Q: A tryptophan sits beside a methionine in a strand at the far end of this target, a transposase. How does the starting nanobody meet that site?

Target: MRTRTLRFGLYADQQGLAWVREVVVAAVGSRSARIVGESVVRTFSGSELTTADVYDLLAEQWAVEHPGRSSGAREPVELRVHLVCSLRTWRAIRKTVIKALCPEGTAPHVCRVPWMAA

Starting nanobody: EVQLVESGGGVVQPGGSLRLSCAASGFTISNANMYWYRQAAGIERELIASIKEYDHLYYADSVKGRFTISRDNSENTMYLQMNSLRAEDTGLYYCVKYFESDTPEDNGPYDRHWGQGTLVTVSS

This is the structural model for those sequences.
């Protein structure tokens, strides 16, 4: 099986990142997949864009959803999780993570960690 | 080539309704993260609504209960239904496409694409 990467843009502090990592581990669960690495990036190789540029709307979403509150140490980052799995399993895990990041689904709600799946 | 064409703007009295459309070409709208922004004269753009993968929705508090974002995948078009319009809703409304991915190996360029905007004027 090949190494395949999950990528999520997040507006997160350390606690938010820890929570999303737990969501990923749970989504892997008993599926035929193995986590072989992870990284949190703020820049992109070969590009002048940063994650703050690419995911700027996540900070905007936070501000609108939390009027008058400090964002603290939150910053736009991209979480990358490297899996050894089939493409079918990668898609299943990705879908499960997306559903868990905002479990209210289509109902209007405030996300704990603003996100964008890449 | 990615293109977004907004339509449906116009002049309406307070309390009225408008439906904005964002016709997309060059990509499949259901695979993308799609957003509506608005900009009134002299102020910063405001994110007002989004529809993400699996129809995950976001609404700014200023429009909750009055505006509804949706999309029609067969027409490759996103909509913003705007009810109970107020003077403060006046502005230029843009749809925005963020990048998409259908494979784990690479994403395409981390580009975003803006439409040209459609003007909404709410006045008595």
């Amino acid at each position: 099986m090949r190494t395949r990467t999950l990528r999520f843009g997040l507006y997160a502090d350390q606690q938010g990142l820890a929570w999303v990592r737990e969501v990923v581990v749970a989504a892997v669960g008993s599926r035929s997949a193995r986590i072989v690495g992870e990284s949190v990036v703020r820049t992109f190789s070969g590009s002048e864009l940063t994650t703050a540029d690419v995911y700027d709307l996540l900070a905007e979403q936070w501000a609108v959803e939390h009027p008058g509150r400090s964002s603290g140490a939150r910053e736009p980052v991209e979480l990358r999780v490297h899996l050894v799995c089939s493409l079918r399993t990668w898609r299943a895990i990705r879908k499960t993570v997306i559903k868990a990041l905002c479990p209210e689904g289509t109902a209007p709600h405030v996300c704990r960690v603003p996100w964008m799946a890449a | 080539e990615v293109q977004l064409v907004e339509s449906g703007g116009g002049v309406v009295q307070p309390g009225g309704s408008l439906r904005l459309s964002c016709a997309a070409s060059g990509f499949t709208i259901s695979n993308a993260n799609m957003y509506w922004y608005r900009q009134a004269a002299g102020i910063e753009r405001e994110l007002i609504a989004s529809i993400k993968e699996y129809d995950h929705l976001y609404y700014a508090d200023s429009v909750k209960g009055r505006f509804t974002i949706s999309r029609d995948n067969s027409e490759n078009t996103m909509y913003l239904q705007m009810n109970s319009l107020r003077a403060e809703d006046t502005g230029l409304y843009y749809c925005v496409k963020y990048f998409e991915s259908d494979t784990p190996e690479d994403n395409g360029p981390y580009d975003r694409h803006w439409g040209q905007g459609t003007l909404v004027t709410v006045s008595s």

A: Numbering sequentially along each chain, binder Lys52 and His56 in CDR2 lie against target Trp115, while binder Tyr98 and Phe99 in CDR3 cover target Met116. None of these binders has been made or assayed, so every structure and outcome is computed. The template is the best design so far.

Q: The first round changes CDR3 tyrosine 98 to lysine, asparagine 107 to serine and tyrosine 110 to phenylalanine. Which binds more strongly, variant or template?

A: The template, by a wide predicted margin. Its Tyr98 touches target Leu57 and Met116 and hydrogen-bonds to Asp56, whereas the variant has no reliable placement. A charge may suit those greasy neighbours poorly, though no substitution is isolated.

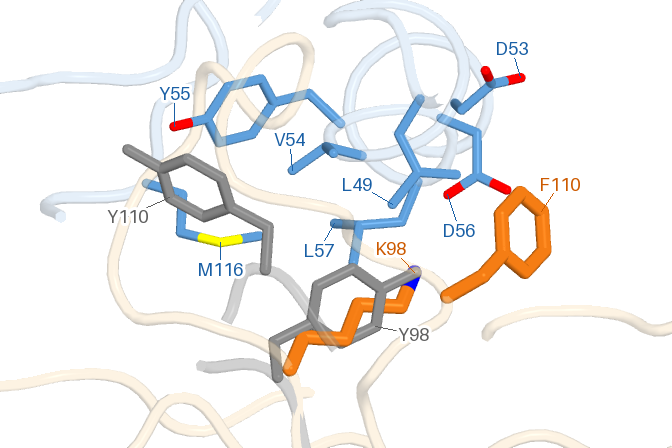
Tyrosine 110 to phenylalanine and tyrosine 98 to lysine, overlaid on the earlier pose near target Val54, Asp56 and Leu57, with old side chains gray, new ones orange and target residues blue. In every panel, a dashed line is a polar contact in that particular model; the text follows the consensus of the predictions, so the two can differ.

Q: Is the effect of tyrosine 98 to arginine, threonine 103 to isoleucine and proline 104 to asparagine positive, negative or null?

A: Strongly negative for predicted affinity, and the pose becomes uncertain. Binder position 98 again takes a charge, but losing Pro104, which rests against target Arg4, Leu87 and Trp90, could also matter.

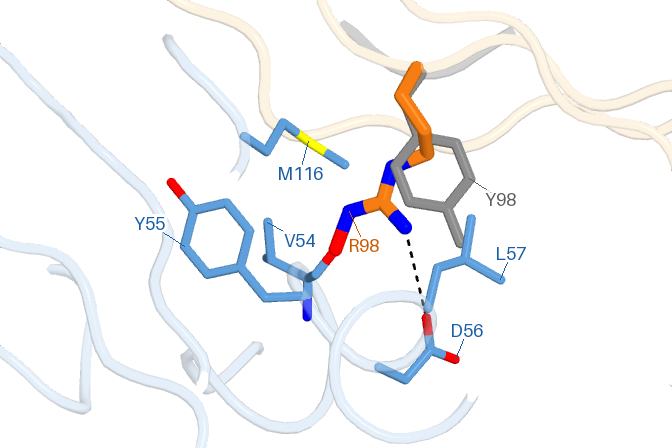
Tyrosine 98 to arginine, near target Asp56, Leu57 and Met116.

Q: Do tyrosine 35 to tryptophan, aspartate 102 to glutamate and tyrosine 110 to leucine make binding tighter or looser?

A: Neither in the predictions, so the template stays. Binder Trp35 in CDR1 keeps target Leu57 and adds Met116, while position 102 loses its backbone hydrogen bond to target Arg91. Binder Leu110 leaves target Phe44 and Glu78, taking over Tyr55, Met116 and Ala118 from binder Phe99. Gains and losses may cancel.

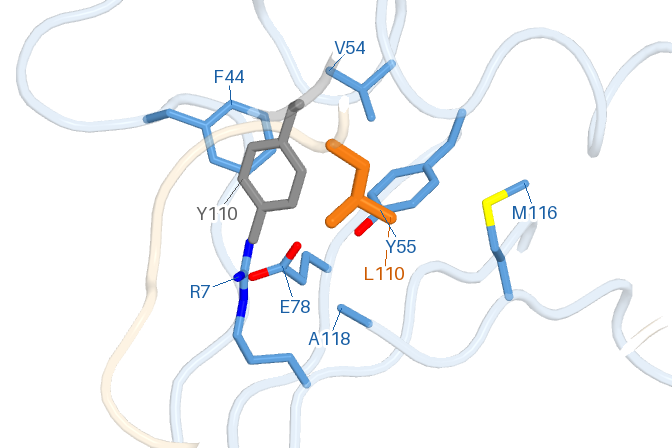
Tyrosine 110 to leucine, with target Phe44, Val54, Tyr55 and Met116.

Q: True or false: phenylalanine 99 to methionine would favor binding.

A: False; it is predicted to disfavor binding. The binder's ring fits against target Val54, Tyr55, Met116 and Ala118, while methionine makes no lasting contact. Leaving this hydrophobic patch less covered is the likely cost.

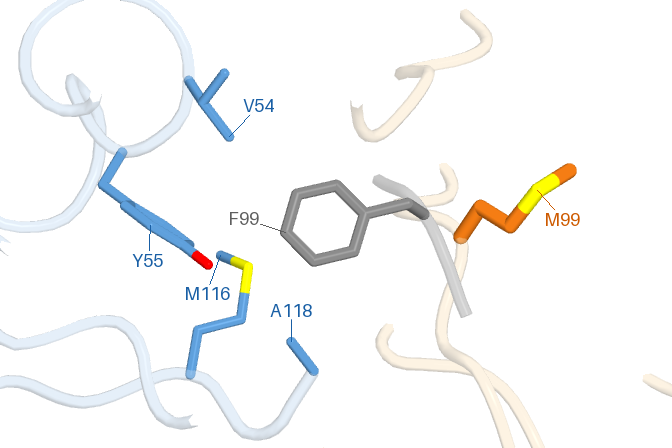
Phenylalanine 99 to methionine, with target Val54, Tyr55, Met116 and Ala118.

Q: Tell me plainly whether glycine 108 to proline helps or harms.

A: It helps predicted binding and joins the template. The glycine has no steady partner, whereas proline leans on target Arg7. Proline also restricts the backbone, which may steady CDR3.

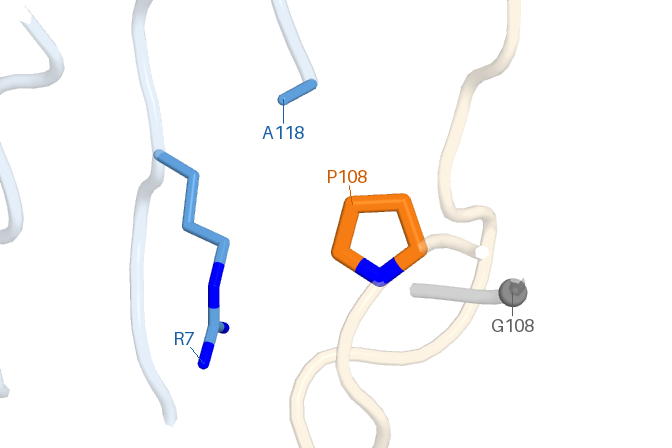
Glycine 108 to proline, near target Arg7 and Ala118.

Q: How does tyrosine 98 to phenylalanine rank against this template?

A: Their predicted binding looks equivalent, and tyrosine stays. Phenylalanine gives up the hydrogen bond to target Asp56 but keeps Leu57 and Met116, and binder Pro104 gains a backbone hydrogen bond with target Thr5. The hydroxyl appears dispensable.

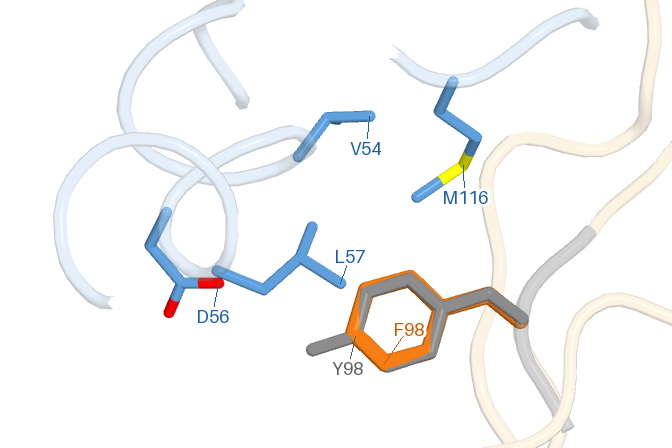
Tyrosine 98 to phenylalanine, beside target Asp56, Leu57 and Met116.

Q: What is the effect on affinity of tyrosine 35 to phenylalanine, tyrosine 98 to phenylalanine and tyrosine 110 to glutamate?

A: Sharply negative, as modelled, with no dependable pose. Binder Tyr110 lies against target Phe44 and Val54 and hydrogen-bonds to Glu78 and Arg80. Glutamate might forfeit that packing and repel Glu78, though the change at binder Tyr35, beside target Leu57 and Met116, may contribute.

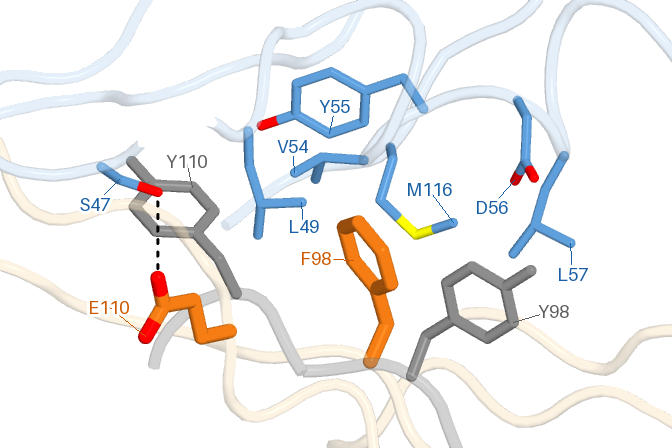
Tyrosine 110 to glutamate and tyrosine 98 to phenylalanine, near target Leu49, Val54 and Leu57.

Q: Tighter or looser with tyrosine 54 to glutamate and leucine 57 to valine in CDR2, plus tyrosine 110 to phenylalanine?

A: Looser, by prediction. Binder Glu54 keeps target Lys95 but loses Ile98, and the shorter binder Val57 only grazes target Thr106. Binder Phe110 retains target Phe44 and Val54 without the hydrogen bonds to Glu78 and Arg80. Any of these losses could count.

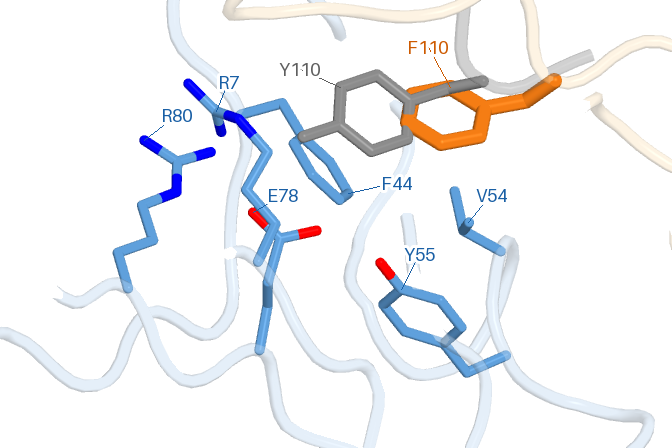
Tyrosine 110 to phenylalanine, with target Phe44, Val54, Glu78 and Arg80.

Q: True or false: lysine 52 to tryptophan, proline 104 to threonine and tyrosine 110 to asparagine would favor binding.

A: False; expected binding falls steeply. Binder Lys52 hydrogen-bonds to the backbone of target Trp115, while binder Pro104 and Tyr110 supply nonpolar packing. The variant cannot be placed confidently, so the cause remains open.

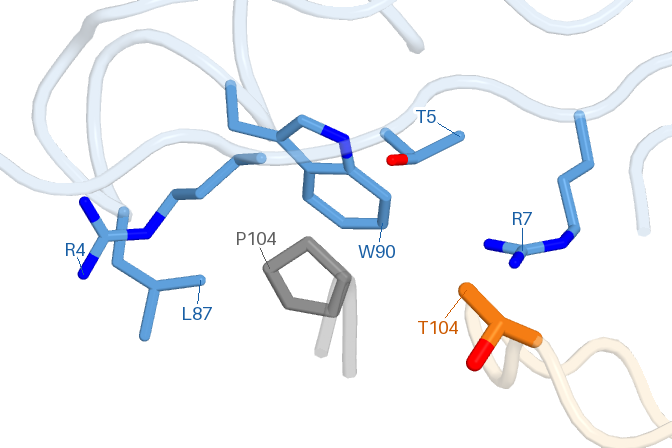
Proline 104 to threonine, overlaid on the earlier pose near target Arg4, Leu87 and Trp90.

Q: Do tyrosine 58 to arginine, serine 101 to arginine and arginine 112 to glutamate help or harm?

A: They greatly harm predicted binding. Binder Arg58 gains a salt bridge to target Glu65, and binder Arg101 reaches target Arg94 and Ala118. However, binder Glu112 loses both the salt bridge to target Asp56 and the hydrogen bond to the Asp53 backbone. Reversing the charge beside those acids plausibly outweighs the gains.

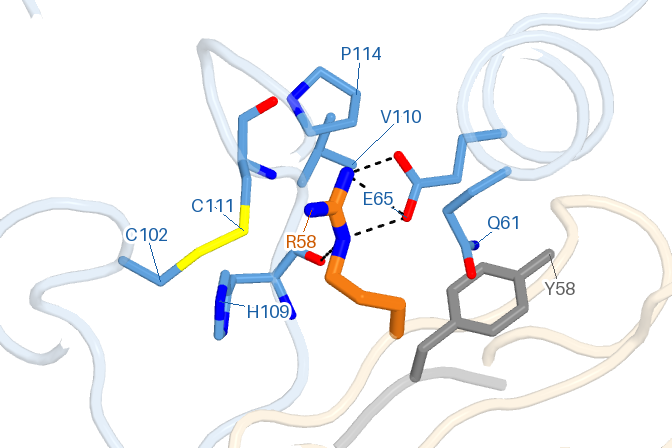
Tyrosine 58 to arginine, with target Gln61, Glu65, His109 and Cys111.

Q: Which is stronger, the template or a variant with tyrosine 98 to isoleucine, aspartate 106 to serine and tyrosine 110 to threonine?

A: The template is predicted to be stronger. Binder Ile98 still touches target Leu57 and Met116, without bonding to Asp56, and binder position 106 remains peripheral. Binder Thr110 meets only target Leu49, so losing the larger side chain's contacts is a plausible cause.

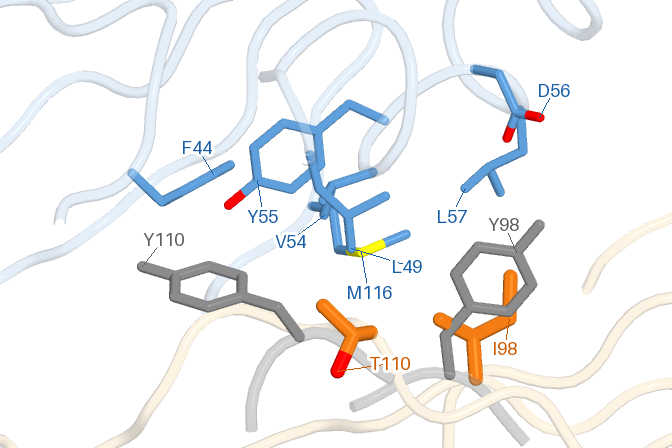
Tyrosine 110 to threonine and tyrosine 98 to isoleucine, near target Phe44, Leu49, Leu57 and Met116.

Q: Positive, negative or null for serine 101 to aspartate, glutamate 105 to aspartate and aspartate 106 to tyrosine?

A: Negative for computed affinity. Binder Glu105 forms salt bridges with target Arg2 and Arg4, which aspartate loses, perhaps through shorter reach. The other two positions only skim the target before and after.

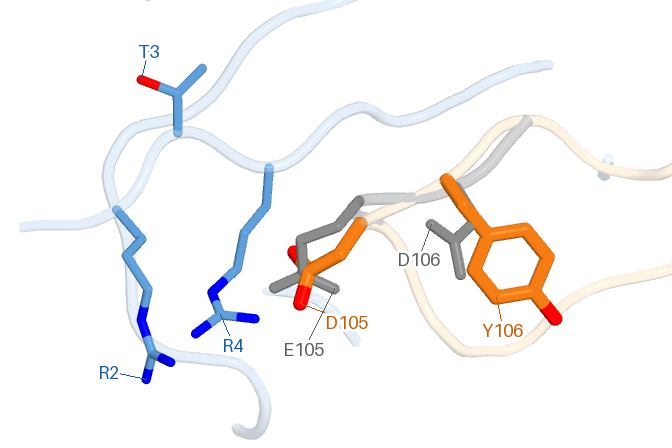
Glutamate 105 to aspartate and aspartate 106 to tyrosine, near target Arg2, Thr3 and Arg4.

Q: Is the binder tighter or looser with lysine 52 to arginine, glutamate 53 to tyrosine and phenylalanine 99 to valine?

A: Far looser in the predictions, with no trustworthy pose. Tyrosine cannot reproduce the salt bridge from binder Glu53 to target Arg94, valine offers less surface to the hydrophobic patch, and arginine may fit differently at target Trp115. Their effects cannot be separated.

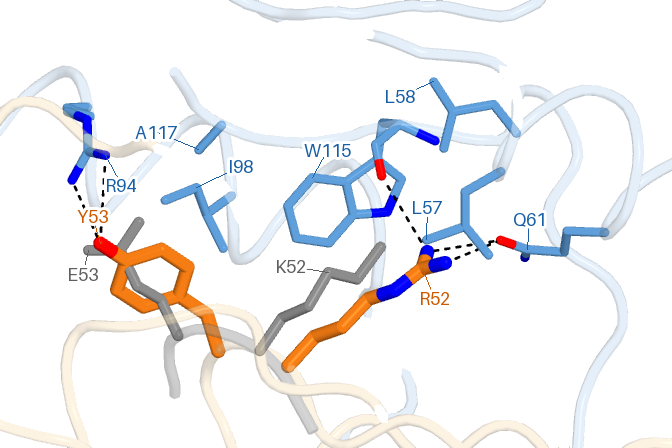
Lysine 52 to arginine and glutamate 53 to tyrosine, near target Gln61, Arg94 and Trp115.

Q: True or false: glutamate 105 to phenylalanine, asparagine 107 to serine and arginine 112 to lysine would favor binding.

A: True, as predicted, and all three enter the template. Binder Phe105 rests against target Arg2 and Arg4 in place of the salt bridges, so charge there seems optional. Binder Ser107 preserves the hydrogen bond to target Arg7, and binder Lys112 keeps both links to target Asp53 and Asp56. Binder Pro104 adds a backbone bond to target Thr5. No single substitution can take the credit.

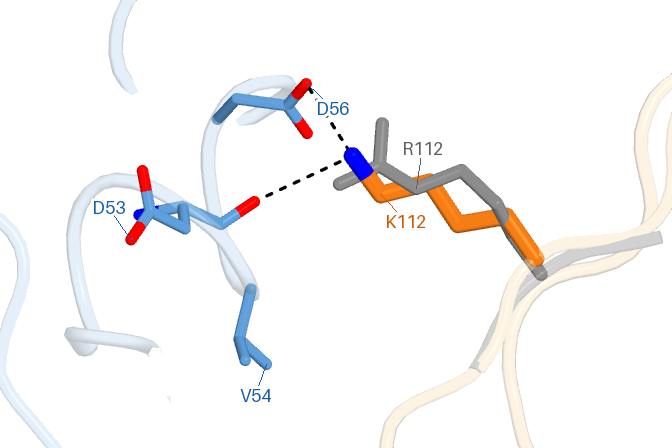
Arginine 112 to lysine, with target Asp53, Val54 and Asp56.

Q: Plainly, do tyrosine 58 to threonine, glutamate 100 to leucine and aspartate 102 to serine help or harm?

A: They help modelled binding and are carried forward. Binder Leu100 covers target Tyr55, Met116 and Ala118, where glutamate had no stable contact. Binder Thr58 keeps target Gln61 but releases Glu65, and binder Ser102 stays marginal. The pose shifts, bringing the binder's framework against target Val64 and Pro108, so the gain may reflect that repositioning as well as the leucine.

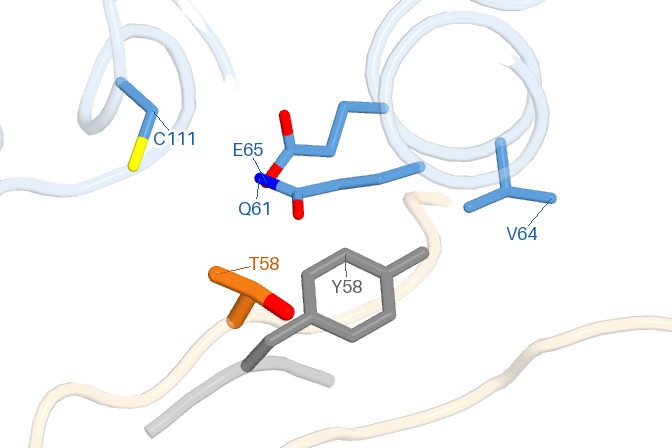
Tyrosine 58 to threonine, near target Gln61, Val64 and Glu65.

Q: Rank leucine 57 to methionine against the template.

A: They look equivalent in predicted binding, so leucine stays. Binder Leu57 has no steady contact in this pose. Methionine reaches target Thr106, but binder Lys52 loses its hydrogen bond to target Gln61, possibly an even trade.

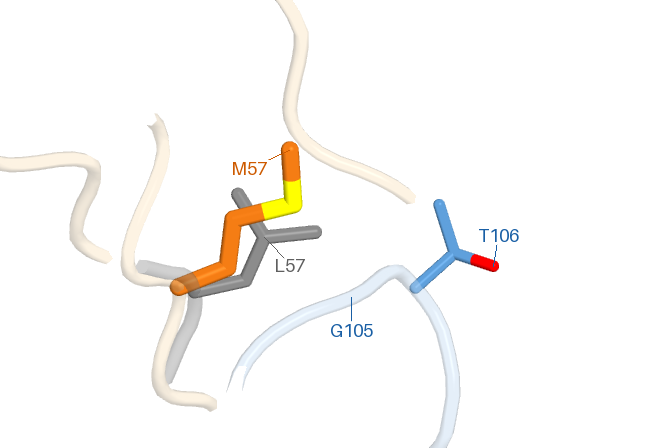
Leucine 57 to methionine, beside target Gly105 and Thr106.

Q: Which design is best overall?

A: The one carrying Thr58, Leu100, Ser102, Phe105, Ser107, Pro108 and Lys112. It is predicted to bind far better than the start, with a confidently modelled interface.

Final nanobody: EVQLVESGGGVVQPGGSLRLSCAASGFTISNANMYWYRQAAGIERELIASIKEYDHLTYADSVKGRFTISRDNSENTMYLQMNSLRAEDTGLYYCVKYFLSSTPFDSPPYDKHWGQGTLVTVSS

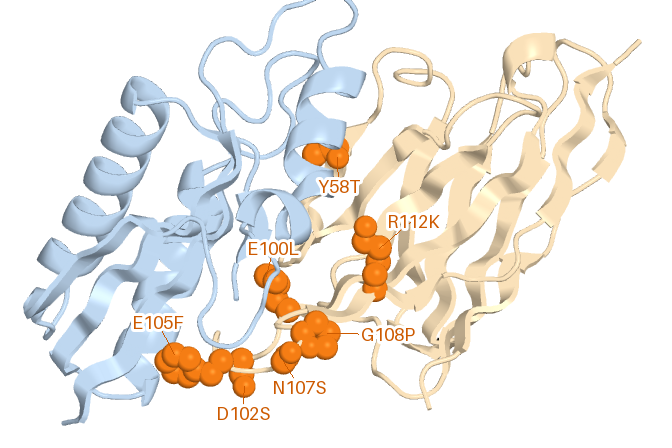
The final complex, with the target pale blue, the binder pale orange and side chains that differ from the start as orange spheres.

Q: What does this target want from a binder?

A: The predictions favor hydrophobic cover over target Tyr55, Met116 and Ala118, supplied first by binder Phe99 and finally by Leu100. They favor an aromatic ring at binder position 98, against target Leu57 and Met116, and a bulky residue at binder position 110 against target Val54, with tyrosine retained and leucine tolerated in one combination.

Around that core, the favored design pairs a positive charge at binder position 112 with target Asp56, and binder Glu53 with target Arg94. It keeps binder Lys52 and His56 on target Trp115, and binder Tyr54 on target Ile98. Proline at binder position 108 improves predicted binding by itself, although its contact is absent from the final pose.

The predictions disfavor methionine at binder position 99 while that residue covers the patch. They also disfavor positive charge at 98, small polar or acidic residues at 110 and an acid at 112, though these warnings come from rounds with several substitutions at once.